# Nanobody variants against a bacterial pseudouridine synthase

The target was a bacterial pseudouridine synthase.

Target sequence: MARYVLFYKPFQVMSQFSPSEGKATLKDFIDVPEIYPIGRLDWDSEGLMLLSDDGPLQHRLSDPRWGHPRTYWAQVEQIPPDQAIAQLQRGVTIQDYRTRPAQVRLLPEEPTLPPRNPPIRFRKSVPTAWLELTLTEGRNRQVRRMTAAVGHPTLRLVRVAIGSLTLAGLEPGQWRFLSATELASLRAIAQSSQPASTARGEQAVRSPRSRPAKRRGRS

Starting nanobody, numbered sequentially along the chain: QVQLQESGGGLVQAGGSLRLSCAASGYSSSAVFSAWYRQAPGKEREFVAAINWAGITHYADSVKGRFTISRDNAKNTVYLQMNSLKPEDTAVYYCAAIATYNNKLDVYWGQGTQVTVSS

The two are predicted to dock like this:
């Protein structure tokens, strides 16, 4: 029977079981053998991870064409004005990529989260704020690059949801198995036959192919 | 305090239609994710349909083509239009939402509404 684990990854833990010189890893927290991350979190990020030995499910959830939704809370430098929020919502250019539309809002107060250990290092005379962001993509360090692009670098980043899965009932460093209801929901969402979303589509095969230099730019 | 209230359930003959509503109160912004689940007697609760903040929808295979999830953000209400109902659709239907309230992101559940499909 396949196993499905939720884990609250603490700050400064590598998203891998194999050794990493001088750094804590998943092996230090999860004693379930032969399971693998479905998606990773950066070493300096915190929050919800899903792990399993279900290879087909892992493959489907990792398919970039499907865009499994993820929600983050990000503490950022300064208080973003409405214009910066709107830019994040519409999409921003980060290096060689324009981000998809996202749900973004400023949290009215500091969110309820366990304190980070160690605490962030930032001048206490400079204000910070918290953003809630829900993305349908997960490129390398994407949230951090997005907030930096609008002038509000990320100080702390916590993934608080993956689809219908949340941190409820978990403390940093704790893990548990999925409930039957959670698993059923995850499988149904992962098995949705979302097309390569309207990516030009087969009909556009007729037209966009007339742009030869762009053949490599398929995403 | 977040409250989800389902309505629109009832008794209907096979082949008929019902529209369920889930009215939300207490959270100040759109839910990140909203879903319908159902539970028949003696069975585990199962997923039916979901809609996220961007309007992307997902359906269980057993209801695809017959059920449609939608939402009205102005009324903070999520709907489930159920067409071509079968006796196998008989269950208590629960609304669920992932939303932030009081700076805490959590899953909220409604009390459920009974749908009974007679043959």
């Amino acid at each position: 029977m396949a196993r499905y684990v939720l884990f609250y990854k603490p700050f400064q833990v590598m998203s891998q079981f194999s050794p990493s010189e001088g750094k804590a890893t998943l092996k230090d927290f999860i004693d379930v053998p032969e399971i693998y991350p479905i998606g990773r979190l950066d070493w300096d990020s915190e929050g919800l991870m899903l792990l399993s030995d279900d290879g087909p499910l892992q493959h489907r959830l990792s398919d970039p064409r499907w865009g499994h939704p993820r929600t983050y809370w990000a503490q950022v430098e300064q208080i973003p004005p409405d214009q910066a929020i709107a830019q994040l919502q519409r999409g921003v250019t980060i290096q060689d990529y324009r981000t998809r539309p996202a749900q973004v809002r400023l949290l009215p107060e500091e969110p309820t989260l366990p304190p980070r250990n160690p605490p962030i290092r930032f001048r206490k005379s400079v204000p910070t704020a918290w953003l809630e962001l829900t993305l349908t993509e997960g490129r390398n360090r994407q949230v951090r690059r997005m907030t930096a692009a609008v002038g509000h670098p990320t100080l702390r980043l916590v993934r608080v949801a993956i689809g219908s899965l949340t941190l409820a009932g978990l403390e940093p460093g704790q893990w548990r198995f999925l409930s039957a209801t959670e698993l059923a929901s995850l499988r149904a969402i992962a098995q949705s036959s979302q097309p390569a979303s309207t990516a030009r589509g087969e009909q556009a095969v007729r037209s966009p192919r007339s742009r030869p230099a762009k053949r490599r730019g398929r995403s | 305090q977040v409250q989800l209230q389902e309505s629109g359930g009832g008794l209907v003959q096979a082949g008929g239609s019902l529209r369920l509503s889930c009215a939300a109160s207490g959270y100040s912004s759109s839910a990140v994710f909203s879903a319908w689940y159902r539970q028949a007697p003696g069975k585990e609760r199962e997923f039916v349909a979901a809609i996220n903040w961007a309007g992307i929808t997902h359906y269980a295979d057993s209801v695809k083509g017959r059920f449609t999830i939608s939402r009205d953000n102005a009324k903070n209400t999520v709907y489930l239009q159920m067409n071509s109902l079968k006796p196998e659709d008989t269950a208590v239907y629960y609304c669920a939402a992932i939303a932030t309230y009081n700076n805490k992101l959590d899953v909220y559940w409604g009390q459920g509404t009974q749908v009974t499909v007679s043959s």

Every structure described here, and every gain, loss or lack of change, was computed rather than measured.

## 1. A31K

The replacement A31K, in CDR1, was expected to reduce affinity. The alanine had only grazed target Q103, and with lysine there the nanobody could not be placed reliably. A long, charged side chain may have been hard to accommodate at this position. The starting design remained the baseline.

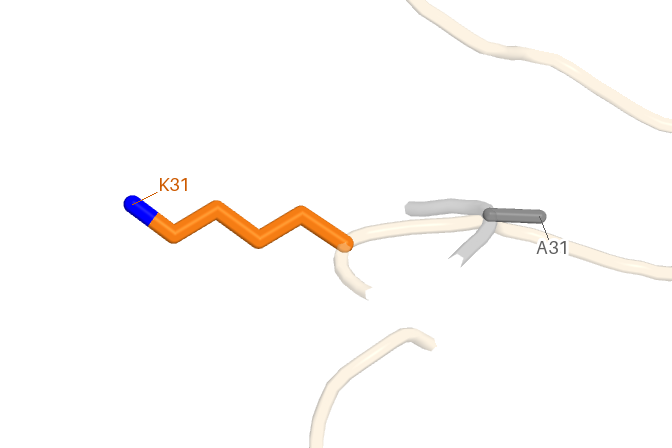
A31K with the old binder laid onto the new pose, the old side chain gray and the new one orange; target residues, blue in close-ups, are too distant to be drawn. Throughout, dashed lines are the polar contacts of just the one model drawn; the discussion ignores those that don't recur across predictions.

## 2. F33P

F33P, also in CDR1, was computed to be unfavorable and was dropped. The phenylalanine had rested against target S164 and I189, whereas the proline variant gave no trustworthy complex. Proline both removes the aromatic ring and constrains the backbone, and either effect could have been responsible.

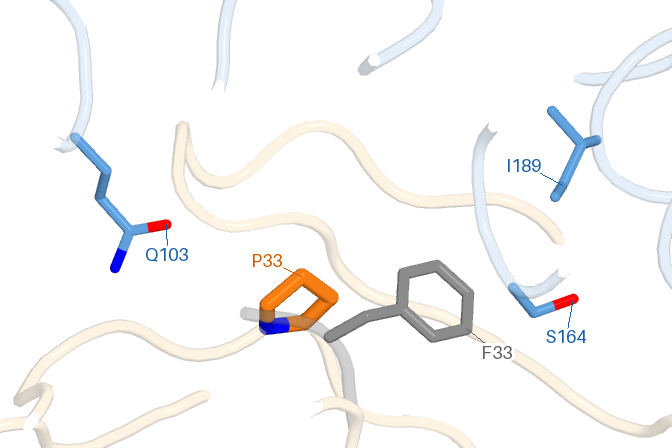
F33P with target residues Q103, S164 and I189.

## 3. A54D and V107M

Together, A54D in CDR2 and V107M in CDR3 were expected to enhance affinity greatly. A54 had made no consistent contact, and the aspartate just reached target T136. V107 had only brushed target S164 and T166, while the longer, flexible methionine settled against S164.

Better packing on that target loop was a plausible explanation, but neither replacement was tested alone, so the credit belonged to the pair. Both entered the baseline.

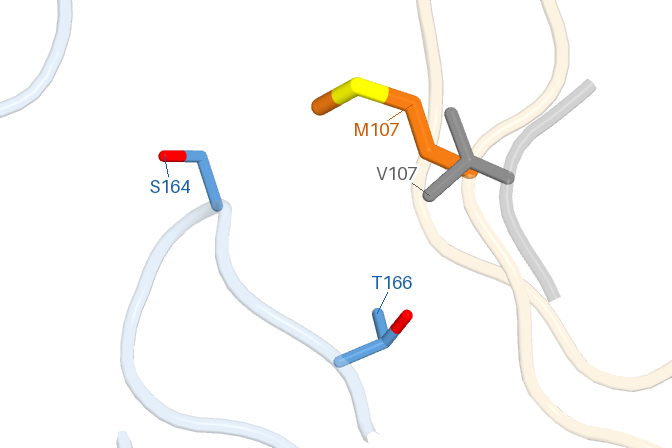
V107M with target residues S164 and T166.

## 4. A31H

On the new baseline, A31H in CDR1 was expected to hurt badly. The alanine's light touch on target Q103 gave way to a complex too uncertain to interpret. Histidine is mostly uncharged, so its shared outcome with lysine suggested a problem of size more than charge. Alanine was kept.

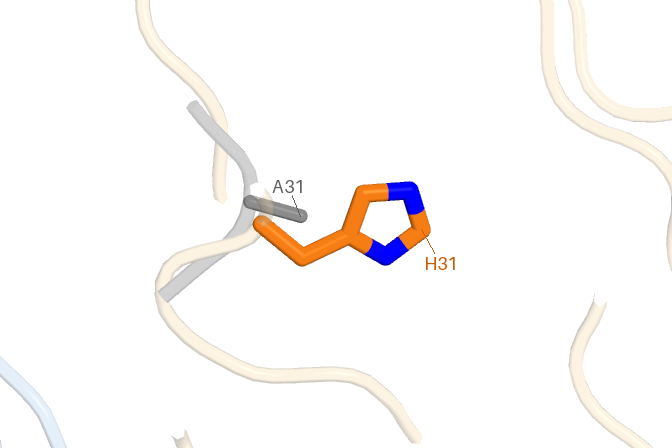
A31H with the old binder laid onto the new pose and no target residue near enough to draw.

## 5. H58Y

The CDR2 replacement H58Y was computed to be favorable. Histidine had leaned on target I189, and tyrosine extended that contact to A188 and S192. The larger ring probably covered the end of this target helix more fully.

The framework contacts adjusted too. Binder Y37 traded its packing against target S185 for a hydrogen bond to it and came to rest on T181. The backbone of binder R45 gained a hydrogen bond to target T181, while binder F47 lost target I189. Y58 was carried forward.

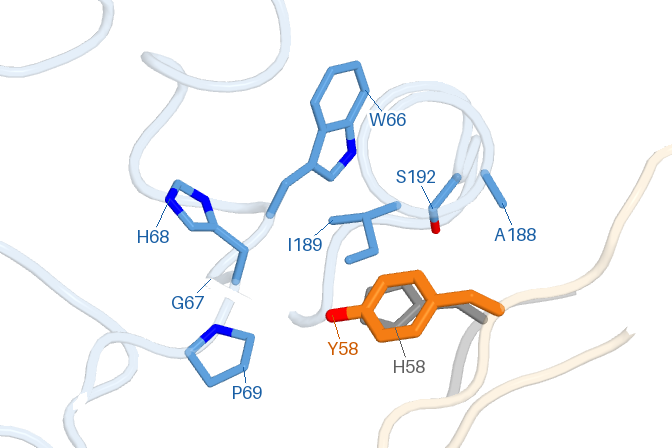
H58Y with target residues including W66, P69, A188, I189 and S192.

## 6. T100W

A large reduction in affinity was expected from T100W in CDR3. Threonine had made a hydrogen bond to target E132, whereas tryptophan lay against T71 and E132 without that bond. The nanobody shifted, bringing its Y58 onto target W66 but costing the Y37 and R45 contacts with target T181 and the F47 contact with target A184.

The indole seemed too bulky for a site that suited a small hydroxyl side chain. The baseline stood.

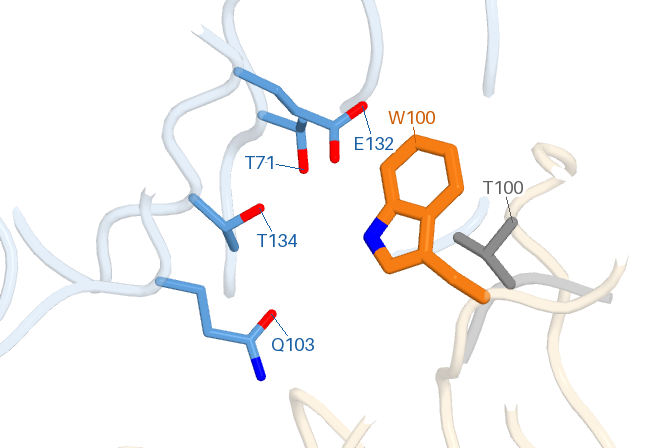
T100W with the old binder laid onto the new pose, beside target T71, Q103, E132 and T134.

## 7. N52F and W53L

The CDR2 pair N52F and W53L was computed to be roughly neutral. Phenylalanine kept the asparagine's contact with target P69 and added G163 and I189. Tryptophan had spread across target P101, A102, Q103 and T134, of which leucine retained only Q103.

The pose moved as well. Binder S30 gained a backbone hydrogen bond to target R105, and binder Y37 and D54 settled against target S185 and Q103. Binder F33, F47 and Y58 lost target I189, A184 and A188, respectively. Gains and losses may have cancelled, and neither replacement was kept.

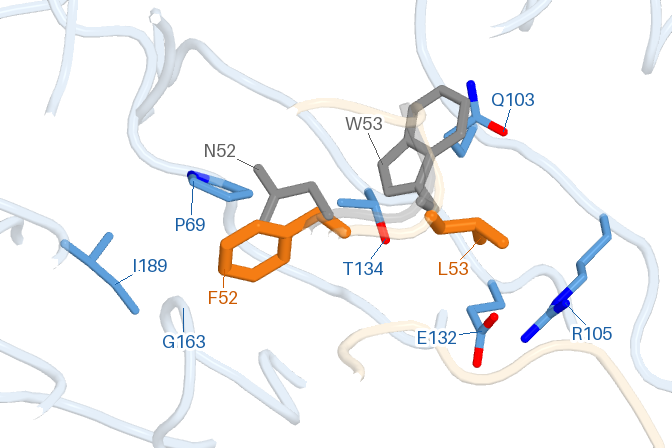
N52F and W53L with target residues including P69, Q103, T134, G163 and I189.

## 8. Y27N and W53Y

Little change in affinity was expected from Y27N in CDR1 combined with W53Y in CDR2. Neither residue at position 27 engaged the target consistently. Y53 lay against target A102, Q103, T134 and T136 and formed hydrogen bonds to the backbone of P101 and T134.

Elsewhere, binder Y37 gained packing against target S185, but binder R45, F47 and Y58 lost their respective contacts with target T181, A184 and A188. The new hydrogen bonds brought no evident net benefit, perhaps because of these losses along the helix. The baseline was unchanged.

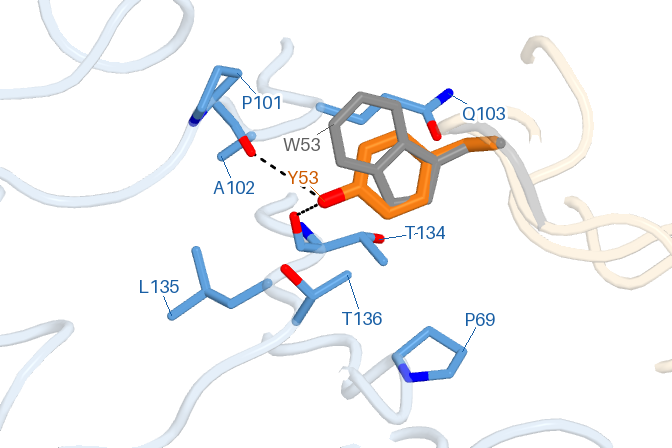
W53Y with target residues including P101, A102, Q103, T134 and T136.

## 9. A31R

A31R in CDR1 was computed to be strongly unfavorable and was discarded. Where alanine had sat at the edge of target Q103, arginine left the binding mode unresolved. Lysine, histidine and arginine had now all done this, which suggested a need for a small residue, although no dependable structure showed why.

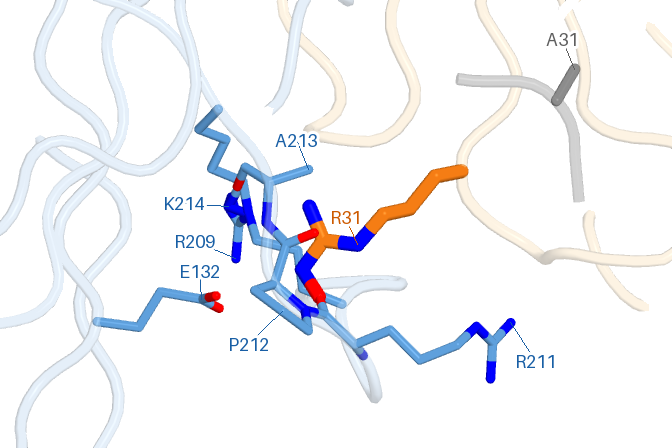
A31R with the old binder laid onto the new pose, beside target residues including E132, R209, R211 and K214.

## 10. N103S

In CDR3, N103S was expected neither to help nor to hurt. Serine reproduced the asparagine's hydrogen bond to target E109, its packing against P111 and its backbone-to-backbone hydrogen bond with T112. A smaller polar residue apparently served equally well, and the baseline kept N103.

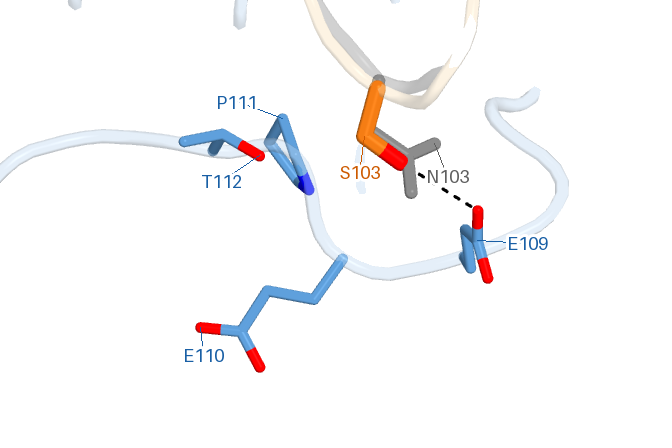
N103S with target residues E109, E110, P111 and T112.

## 11. N103F

At the same position, N103F was expected to reduce affinity. The backbone bond to target T112 and the contact with P111 survived, but the hydrogen bond to E109 became simple packing. A nonpolar ring was probably a poorer neighbor for that acidic residue, and the replacement was not adopted.

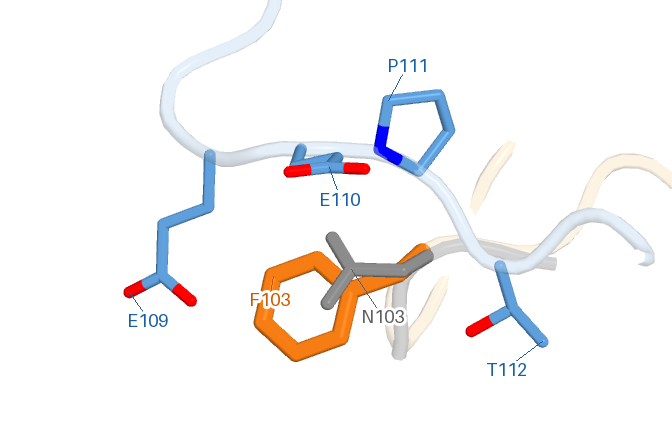
N103F beside the target loop from E109 to T112.

## 12. M107D

The CDR3 replacement M107D was expected to hurt severely. Methionine had rested on target S164, and with aspartate no credible arrangement of the complex emerged. Both valine and methionine had allowed a defined interface, so the cost may have come from partly burying a short, charged side chain. M107 stayed.

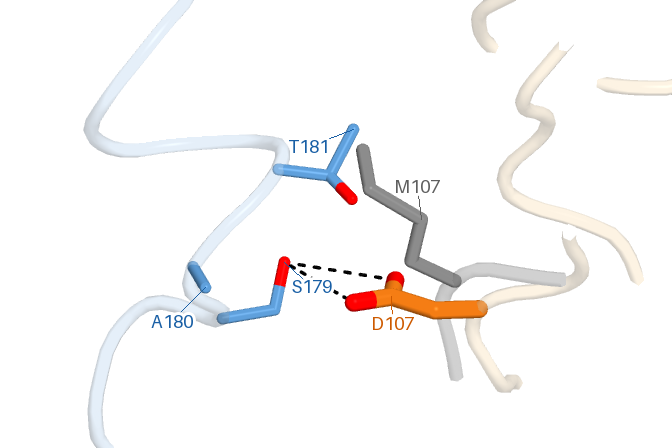
M107D with the old binder laid onto the new pose, beside target S179, A180 and T181.

## 13. Y27I and Y59M

Combining Y27I in CDR1 with Y59M in CDR2 was computed to make little difference. Position 27 again had no lasting contact. Y59 had skimmed target A188, while M59 made a backbone hydrogen bond to target S192, and binder Y58 picked up target S193. These additions lay just beyond the helix and may have been too peripheral to matter. Neither replacement was carried forward.

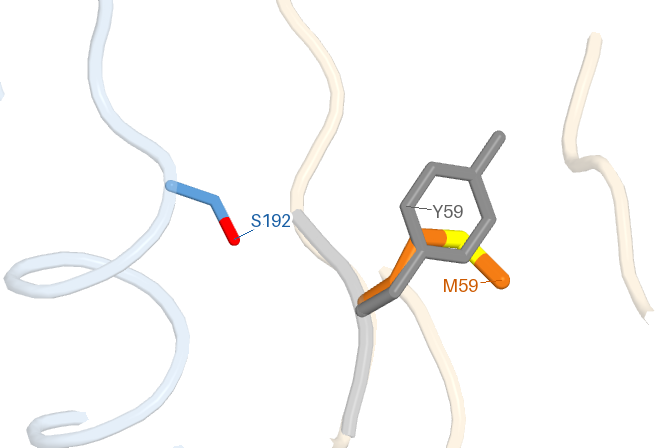
Y59M with target residue S192.

## 14. V32Q

Affinity was expected to stay about level with V32Q in CDR1. Valine had made only glancing contact with target T71, Q103 and T134. Glutamine formed a hydrogen bond to target E132 and lay against T134, while binder I98 lost target T166. That loss, or the cost of stripping water from the amide, may have offset the new bond. The baseline retained valine.

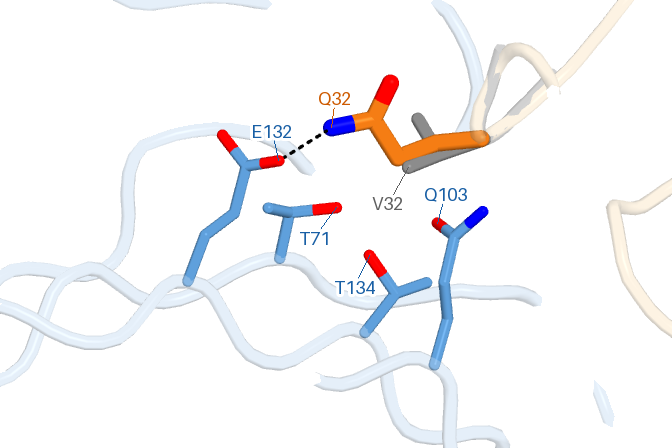
V32Q with target residues T71, Q103, E132 and T134.

## 15. N102H and N103P

The adjacent CDR3 replacements N102H and N103P were computed to be highly unfavorable. Position 102 exchanged a faint contact with target T112 for one with E109. P103 sat against target E109 and P111 and preserved the backbone bond with T112, but lost the hydrogen bond to E109. Binder Y37 and T100 gained packing against target S185 and R105, and binder Y58 lost target A188.

The missing E109 bond echoed step 11, and proline may also have strained the loop, but the histidine's share could not be separated. Both were dropped.

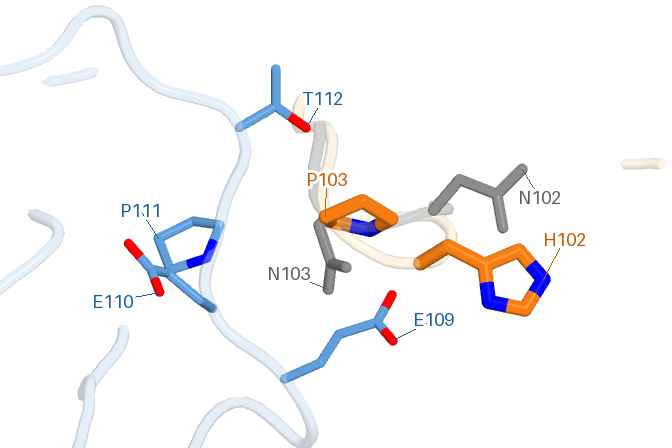
N102H and N103P with target residues E109, E110, P111 and T112.

## 16. N52L and N103G

N52L in CDR2 with N103G in CDR3 was expected to leave affinity essentially unchanged. Leucine met target P69 as asparagine had. Glycine gave up the contact with target P111, yet kept the T112 bond and used its backbone to bond with E109. This suggested that hydrogen bonding mattered more than side-chain packing at position 103. The baseline was retained.

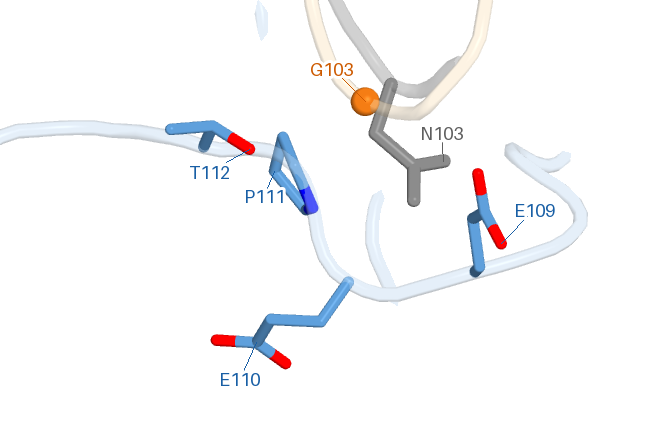
N103G beside target residues E109 through T112.

## 17. Y27D and I98H

Y27D in CDR1 and I98H in CDR3 were together expected to reduce affinity sharply. Position 27 still had no regular partner. H98 kept the isoleucine's contacts with target S164 and T166 and added a hydrogen bond to the backbone of G163. However, binder R45 lost its bond to target T181, and binder Y58 and L105 lost target A188 and T166.

A polar ring at position 98 may have unsettled the surrounding packing, though an effect of the new charge at 27 could not be excluded. The pair was set aside.

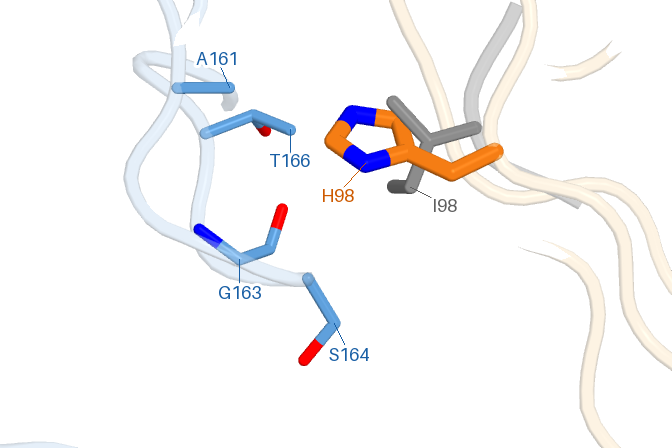
I98H with target residues A161, G163, S164 and T166.

## 18. F33Y and N52L

The combination of F33Y in CDR1 and N52L in CDR2 was expected to hurt. Tyrosine held on to target S164 but lost I189, leucine maintained the contact with target P69, and binder T100 gained a hydrogen bond to target R105.

Because N52L had been part of a neutral pair in step 16, suspicion fell on the tyrosine hydroxyl near a hydrophobic contact, although F33Y was never tested alone. Neither replacement was kept.

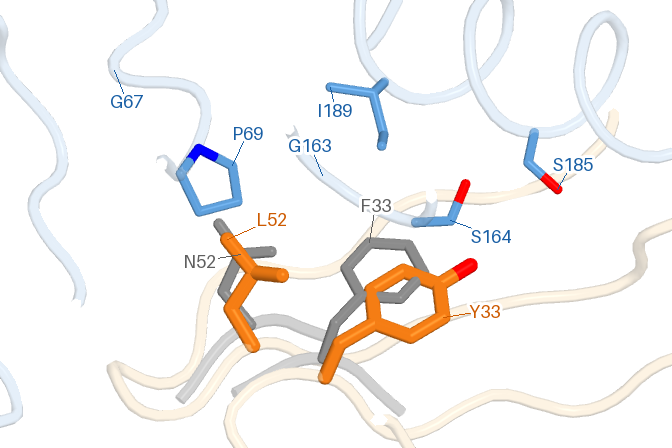
F33Y and N52L with target residues including P69, S164, S185 and I189.

## The best design and what the target wanted

The best design carried A54D, H58Y and V107M, and was expected to have much higher affinity than the start, with a confidently modelled interface.

Final sequence: QVQLQESGGGLVQAGGSLRLSCAASGYSSSAVFSAWYRQAPGKEREFVAAINWDGITYYADSVKGRFTISRDNAKNTVYLQMNSLKPEDTAVYYCAAIATYNNKLDMYWGQGTQVTVSS

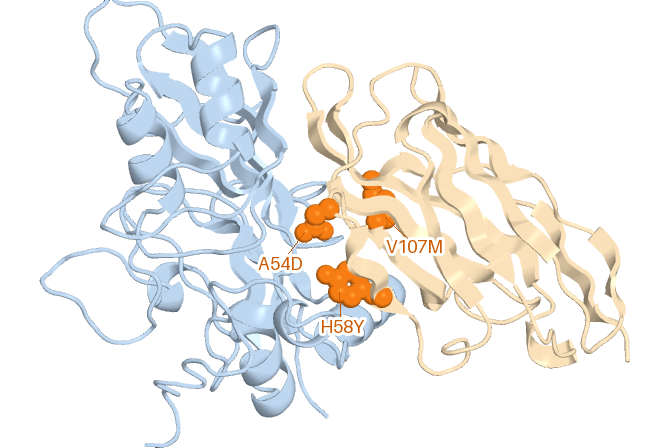
The whole final complex, with the target pale blue, the binder pale orange and the side chains that differ from the start as orange spheres.

The predictions favored aromatic and hydrophobic coverage of the target helix around T181 to I189 and the loop bearing S164 and T166. Binder Y37, F47 and Y58 lined the helix, supported by the R45 backbone, with tyrosine preferred to histidine at 58. Binder F33 bridged helix and loop, while the nonpolar I98, L105 and M107 covered the loop. M107 earned its place jointly with D54.

Elsewhere, the models favored a small hydrogen-bonding residue at binder position 100, facing target E132, and a compact residue at 103 able to bond with target E109 and T112. Binder W53 covered the target patch around Q103 and T134, though tyrosine and leucine were each tolerated there in paired replacements. Binder positions 27, 32, 52 and 59 also accepted some changes, with no computed gain even when contacts were added.

The predictions argued against large or basic residues at binder position 31, proline at 33, tryptophan at 100, phenylalanine at 103 and aspartate at 107. Tyrosine at 33, histidine at 98 and proline at 103 also looked worth avoiding, with less certainty because each was tried only alongside another replacement.